The target is a thioredoxin from a Deltaproteobacteria bacterium, one of a family of small proteins that exchange disulfide bonds. The site spans the loop at its Cys-Gly-Pro-Cys motif, a nearby helix and the loops on either side of that helix.

The target sequence is: MAAESLLSASDADFDQKVLSENLPVLLDFWGPMCGPCKALEPVLEKLSAEFKGKVKIVKVNVDESPMTAARYMVRALPTLLLVKEGKVVEQFTGRPTPPALEQFLNKHA

The starting binder is a nanobody: QVQLQQSGGGLVQAGGSLRLSCAASGRPLGVLVDGWFRQAPGKEREFVGGIPYSSGGVTYADSVRGRFTISRDDAKATVYLQMNSLKPEDTAVYYCATLERIYGGGAILLEFIWGQGTQVTVSS

In silico complex, binder last:
Amino acid sequence: MAAESLLSASDADFDQKVLSENLPVLLDFWGPMCGPCKALEPVLEKLSAEFKGKVKIVKVNVDESPMTAARYMVRALPTLLLVKEGKVVEQFTGRPTPPALEQFLNKHA
Amino acid sequence: QVQLQQSGGGLVQAGGSLRLSCAASGRPLGVLVDGWFRQAPGKEREFVGGIPYSSGGVTYADSVRGRFTISRDDAKATVYLQMNSLKPEDTAVYYCATLERIYGGGAILLEFIWGQGTQVTVSS
Repeated sequence: MAAESLLSASDADFDQKVLSENLPVLLDFWGPMCGPCKALEPVLEKLSAEFKGKVKIVKVNVDESPMTAARYMVRALPTLLLVKEGKVVEQFTGRPTPPALEQFLNKHA
Repeated sequence: QVQLQQSGGGLVQAGGSLRLSCAASGRPLGVLVDGWFRQAPGKEREFVGGIPYSSGGVTYADSVRGRFTISRDDAKATVYLQMNSLKPEDTAVYYCATLERIYGGGAILLEFIWGQGTQVTVSS
């Protein structure tokens, strides 16, 4: 499954994996039975490889990690947040096109 | 429909303590988290902390860790925010919220139910 090739964070390790990270982190909030979330996985895998060392991509399952979802007031799936030095600098709700997402990552990388 | 009624708050000197309460009119089965947020003038609403209904522990924002404590009394359907060692930068409107899972159209939606807000003012 593509989810195993991308990093994940949970409520227990979010601070260590995301907030302590020096690189910008793209958070992908997803859940089971979310078709648009599944459609993003191959795009995120490609971008993770392309931006290795520049942007870290981390998935958060909202069913397993509801505290993290509450913390960032996530209301719909998918939601993508870019976190830099512990602060949200950009948010996408819904499904951005792959070129738009790539352009956005280049802007912040 | 669940409604959240807040109480507590007010004016306190730096170093002081306040306890905020948030009473729910009921407990929906889909509830995941009871949380506290705050909003200072001119700033966005920010997470203070939350207590899950699962077996996980309470989570706090770094700015309040060690000074604030969240607890829940299930019999009273009430969540508390105990605020100790208050600082002027803690001045804000505090909101309780309940996060619920909503299923619809094959998607998972998360919905917040908000309390009305309680002013906390910390003077130097």

Residues are numbered sequentially along each chain, with no antibody numbering scheme, and every replacement is made in the binder. All structures and binding changes here are computed predictions, and none has been observed experimentally.

In CDR3, Leu99 rests on target Ala70, Phe112 lies against target Ala70 and Met73, and Ala107 has no steady contact. Is the L99F/A107L/F112N version predicted to be a better binder than the starting design?

No, they are on par, so the starting design stays. Phe99 keeps the Ala70 contact, Leu107 finds no partner, and Asn112 only grazes the target. New contacts, from binder Val33 to target Ala70 and binder Ile108 to target Met33, may offset the lost ring.

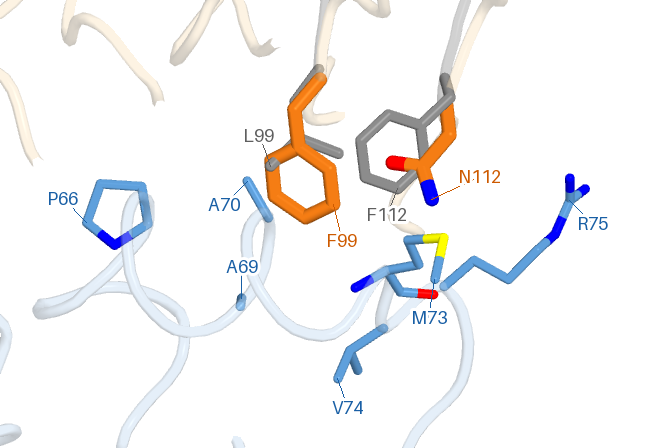
F112N and L99F near target Ala70 and Met73, with old side chains gray, new ones orange and target residues blue. Here and below, any dashes link polar atoms that lie close in one sampled model; a bond that most other predictions lack is treated as absent in the text.

Leu32 in CDR1 brushes target Pro66, Ile108 in CDR3 leans on target Leu77, and Phe112 covers target Ala70 and Met73. Does L32P/I108R/F112H lose or gain predicted affinity?

It loses affinity in the model, and no reliable pose emerges. A charge beside Leu77, a more polar ring and a constrained CDR1 backbone are all possible causes.

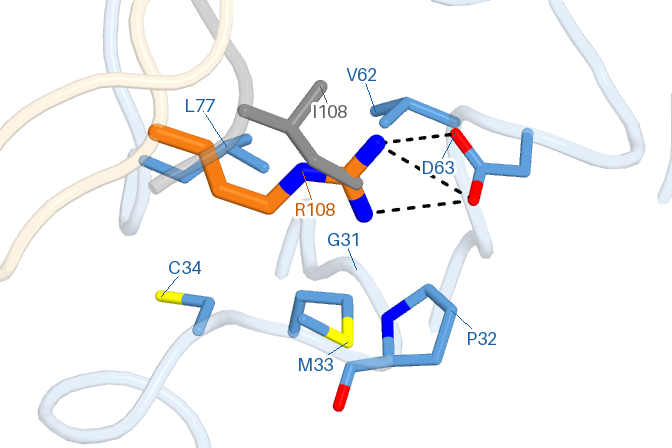
I108R beside target Met33, Cys34 and Leu77.

Assume I51S is introduced in CDR2, where Ile51 barely reaches target Met67. Is binding predicted to drop?

Yes, it is predicted to drop, and the binder cannot be placed with confidence. So faint a contact hardly explains this; isoleucine may instead support the nanobody's own fold.

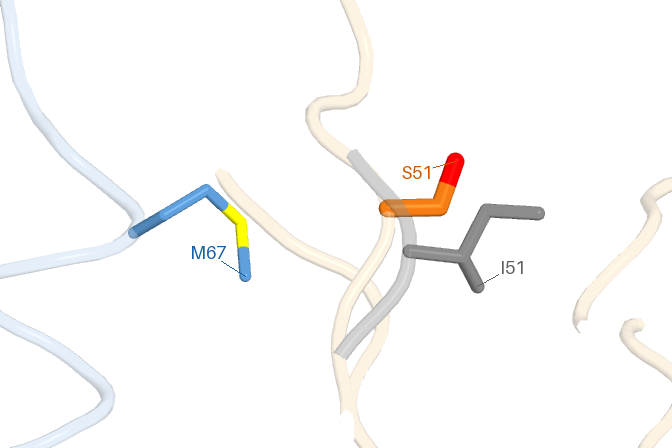
I51S near target Met67.

Leu109 in CDR3 sits against target Ala76. Does L109I raise, lower or preserve predicted binding?

It preserves it, and is not kept. Ile109 only skims target Arg75, while binder Leu99 picks up target Ala69 and binder Tyr103 picks up target Met33. The Ala76 contact appears dispensable.

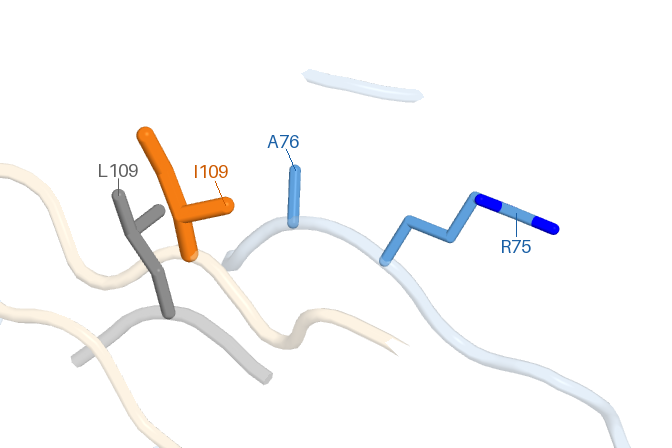
L109I beside target Arg75 and Ala76.

Does F112W, which enlarges the ring lying on target Ala70 and Met73, leave predicted affinity intact?

No, predicted affinity drops, with no dependable pose. Since a variant carrying the smaller asparagine holds level, tryptophan may simply be too bulky here.

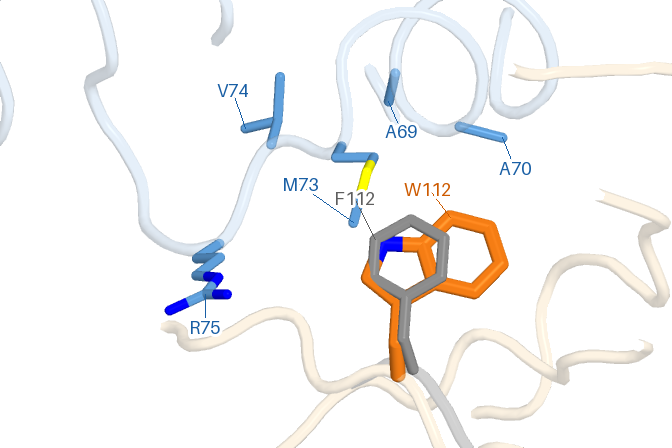
F112W beside target Ala70, Met73 and Arg75.

Ile108 contacts target Leu77. Could you tell me whether the I108V version is predicted to be a better binder than the best design so far?

Yes, it is the better binder in the model and is carried forward. Val108 touches target Cys34 as well as Leu77 and forms a backbone hydrogen bond with Leu77, while binder Tyr103 meets target Met33. Trimming one carbon probably lets the two backbones approach while keeping a nonpolar contact.

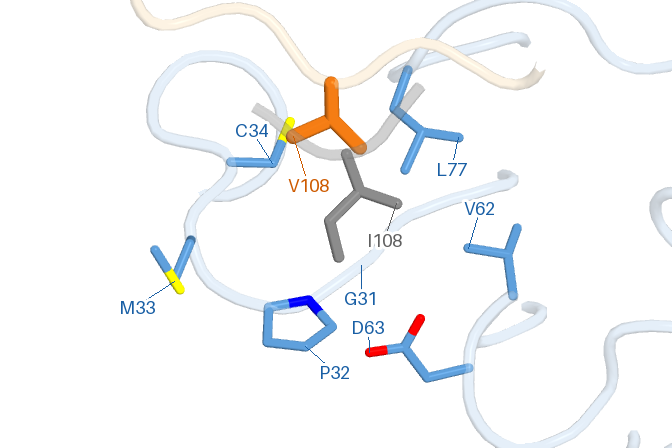
I108V beside target Cys34 and Leu77.

Pro52 in CDR2 rests on target Met67. Does P52N lose or gain predicted affinity?

It gains affinity in the model and is kept. Asn52 lies against target Pro66 instead, and binder Val33 and framework Phe37 both reach target Ala70. Removing the rigid proline may let the binder settle more closely along the helix.

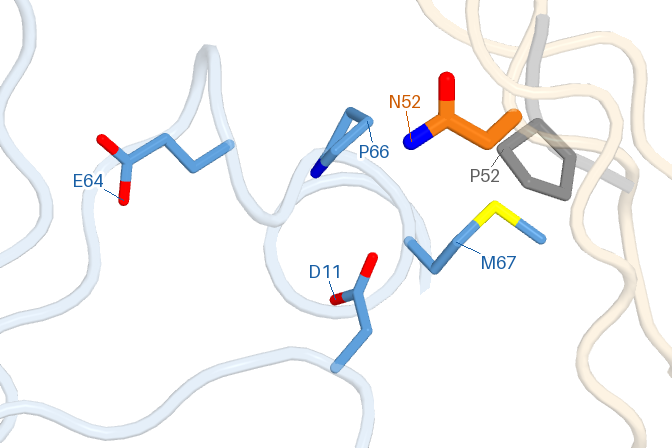
P52N beside target Pro66 and Met67.

Assume R101K is introduced in CDR3, where Arg101 forms a salt bridge with target Asp63. Is binding predicted to drop?

No, it is predicted to stay level, and the replacement is set aside. Lys101 keeps the bridge, although binder Phe37 leaves target Ala70. Either positive side chain seems to serve.

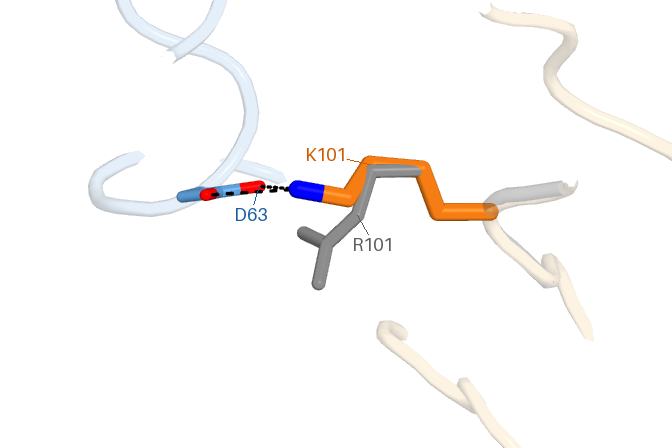
R101K opposite target Asp63.

Gly50 in CDR2 just touches target Met67. Does G50E raise, lower or preserve predicted binding?

It lowers predicted binding sharply, leaving no trustworthy pose. Glycine has no side chain, so glutamate probably forces both bulk and charge into a tight, largely nonpolar space.

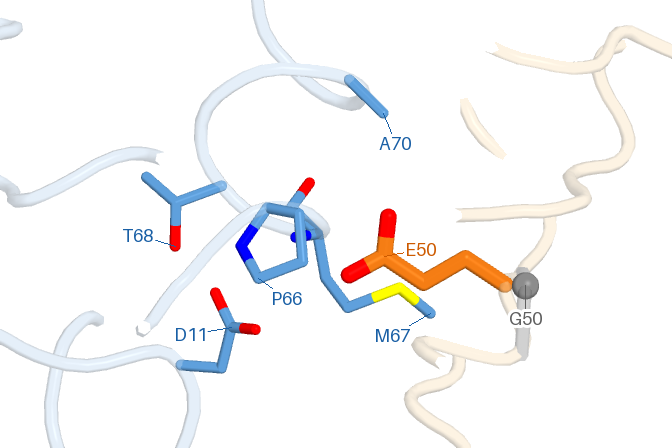
G50E laid onto the earlier design's pose, near target Pro66, Met67 and Ala70.

In CDR3, Glu100 has no steady contact, Arg101 pairs with target Asp63, and Leu109 touches target Ala76. Does E100K/R101K/L109T leave predicted affinity intact?

It goes further: predicted affinity increases, and all three are carried forward. Lys100 has no steady partner, Lys101 holds the bridge, Thr109 grazes target Arg75 and Ala76, and binder Phe37 slips off target Ala70. The contacts do not explain the gain. R101K is neutral alone, and added positive charge near an acidic patch is only one possibility.

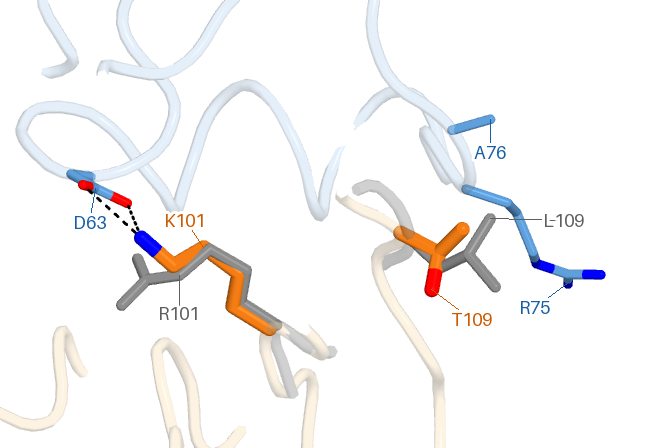
L109T and R101K near target Asp63, Arg75 and Ala76.

On the target helix, binder Val33 covers Pro66, Met67 and Ala70, Gly50 brushes Met67, and Leu99 meets Ala69 and Ala70. Binder Leu110 nestles against target Val62, Val74 and Arg75, bonding to the Arg75 backbone. Is the V33P/G50L/L99R/L110F version predicted to be a better binder?

No, it is predicted to be far poorer, with no credible pose. Filling the space at position 50 again accompanies a large loss, but three central nonpolar contacts change too, so no single replacement can be blamed.

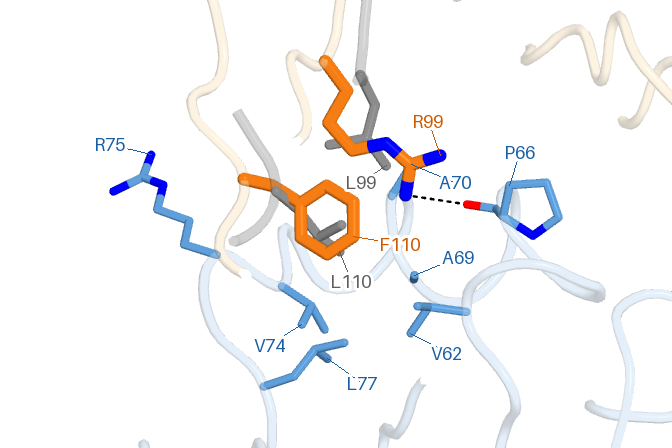
L110F and L99R near target Val62, Ala69, Ala70 and Val74.

Does L110Y alone, at the leucine that contacts target Val62, Val74 and Arg75, lose or gain predicted affinity?

It loses affinity in the model. Tyr110 keeps the Arg75 backbone bond, reaches target Leu77 and hydrogen bonds to target Asp63, but leaves Val74. Binder Val108 loses both its packing and its bond with Leu77, and binder Asn52 leaves target Pro66. The larger ring appears to displace its neighbours, costing more than the new bond returns.

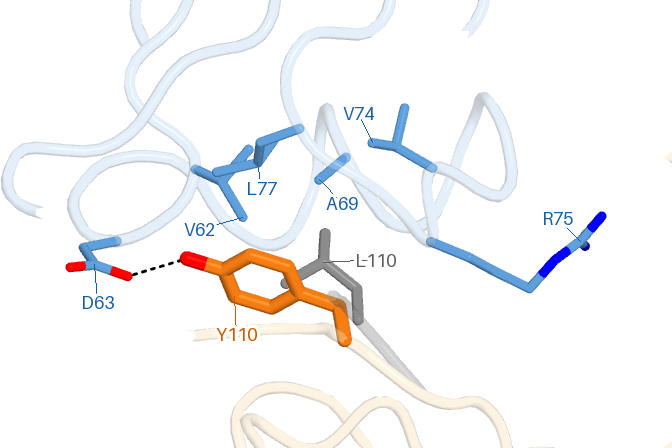
L110Y among target Val62, Asp63, Val74, Arg75 and Leu77.

Val31 in CDR1, Ser54 and Gly57 in CDR2, and Ala107 in CDR3 all lack steady target contacts. Assuming V31I/S54R/G57A/A107Y is introduced, is binding predicted to drop?

No, it is predicted to rise, and all four are kept. Tyr107 lies on target Pro36, binder Gly106 gains a backbone hydrogen bond with target Gly35, and Arg54 just reaches target Asp63 and Glu64. Ile31 and Ala57 make no steady contact. A wider footprint and favorable charge may both help, though this round cannot separate them.

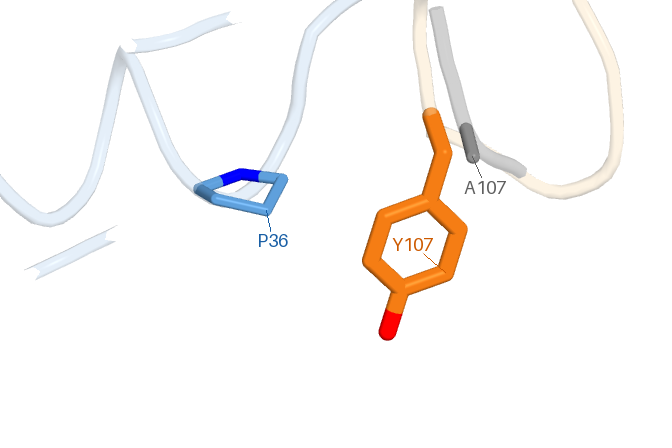
A107Y beside target Pro36.

Glu111 in CDR3 has no steady target contact. Does E111K raise, lower or preserve predicted binding?

It preserves it, and is not adopted. Lys111 finds no partner either, suggesting that extra positive charge is not useful everywhere.

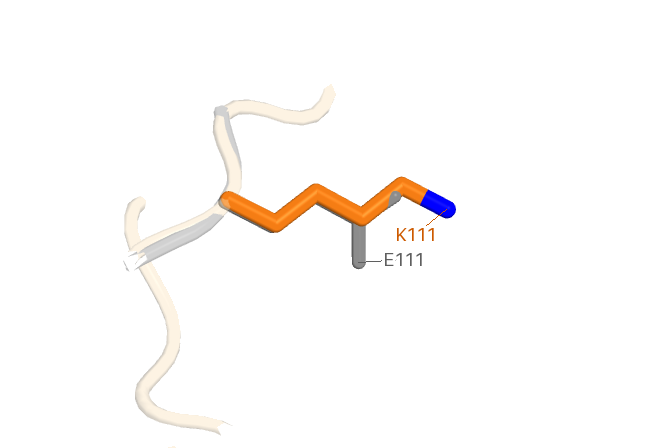
E111K, with no target residue close enough to be drawn.

Ser55 and Val58 in CDR2 and Gly104 in CDR3 make no lasting contact with the target. Does S55T/V58I/G104Y leave predicted affinity intact?

Yes, predicted affinity is intact, and the best design so far stands. None of the larger side chains engages the target, which probably explains the tie.

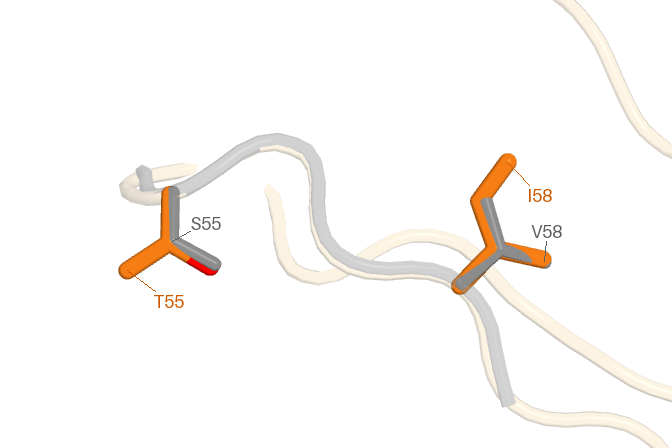
V58I and S55T, with no target residue close enough to be drawn.

Binder Leu32 now rests on target Pro66, Lys101 pairs with target Asp63, and Val108 contacts target Cys34 and Leu77, bonding to the latter's backbone. Is the L32V/K101N/V108P version predicted to be a better binder?

No, it is much poorer in the model. Val32 keeps its contact, but Asn101 loses the salt bridge and Pro108, which has no backbone NH to donate, barely meets Leu77. The bond from binder Gly106 to target Gly35 also goes, and binder Asn52 shifts to target Met67. Losing several CDR3 anchors together is the likely cause.

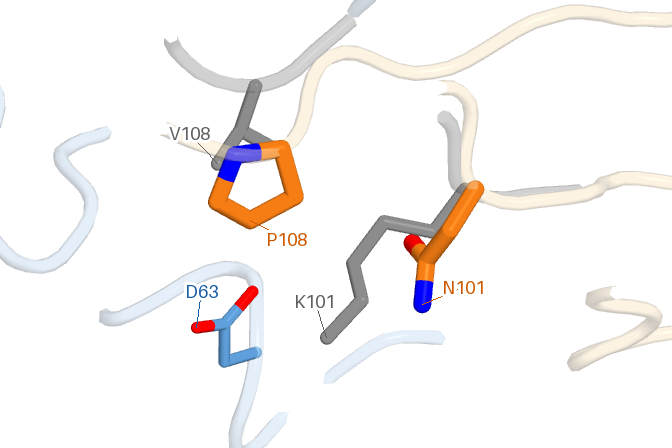
V108P and K101N near target Asp63, with the old binder laid onto the new pose.

Does L32K, replacing the leucine on target Pro66, lose or gain predicted affinity?

It loses affinity in the model. Lys32 has no steady contact, and binder Val33 lets go of target Pro66, Met67 and Ala70. Binder Asp34 moves onto Pro66 and binder Asn52 hydrogen bonds to target Asp11, apparently without making up the loss. A charge here seems to pull CDR1 out of its nonpolar fit.

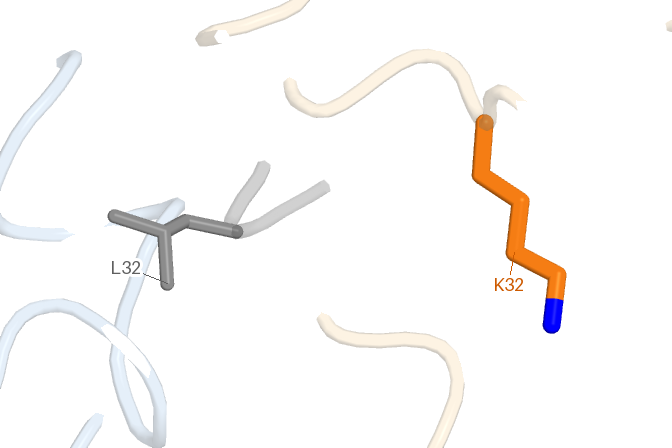
L32K, with the old binder laid onto the new pose and no target residue close enough to be drawn.

Assume Y107L is introduced, where Tyr107 lies on target Pro36. Is binding predicted to drop?

No, it is predicted to stay level, and tyrosine is retained. Leu107 only brushes Pro36, so the ring's packing is probably not the main source of the earlier four-replacement gain.

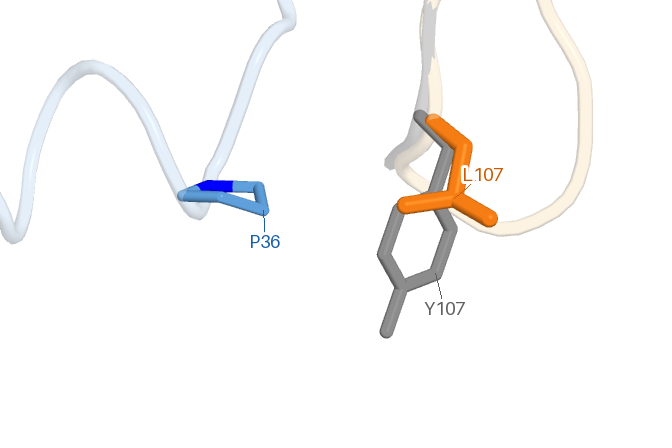
Y107L beside target Pro36.

The best design overall carries V31I/P52N/S54R/G57A/E100K/R101K/A107Y/I108V/L109T. It is predicted to bind far better than the start, with a confidently modelled interface.

Its sequence is: QVQLQQSGGGLVQAGGSLRLSCAASGRPLGILVDGWFRQAPGKEREFVGGINYRSGAVTYADSVRGRFTISRDDAKATVYLQMNSLKPEDTAVYYCATLKKIYGGGYVTLEFIWGQGTQVTVSS

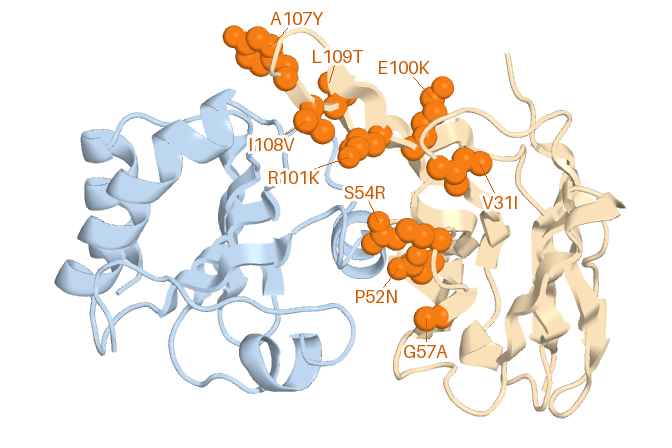
The final complex, with the target pale blue, the binder pale orange and side chains that differ from the start as orange spheres.

What does this target want from a binder?

The predictions favor a close, mostly nonpolar fit along the target's Pro66 to Met73 stretch, supplied by binder Leu32, Val33, Leu99 and Phe112 with framework Phe37, Phe47 and Trp114. Position 50 does best as glycine, 51 as isoleucine, and 52 as asparagine rather than proline.

In CDR3, they favor backbone hydrogen bonds from binder positions 106, 108 and 110 to target Gly35, Leu77 and Arg75, with compact valine at 108 and leucine at 110. Position 101 suits lysine or arginine facing target Asp63, while 107, 109 and 111 are more forgiving.

They disfavor larger rings at binder positions 110 and 112, bulk at 50, serine at 51 and lysine at 32, and probably proline at 108 or a neutral residue at 101. A new contact appears worth having only when it leaves the existing packing and backbone bonds in place.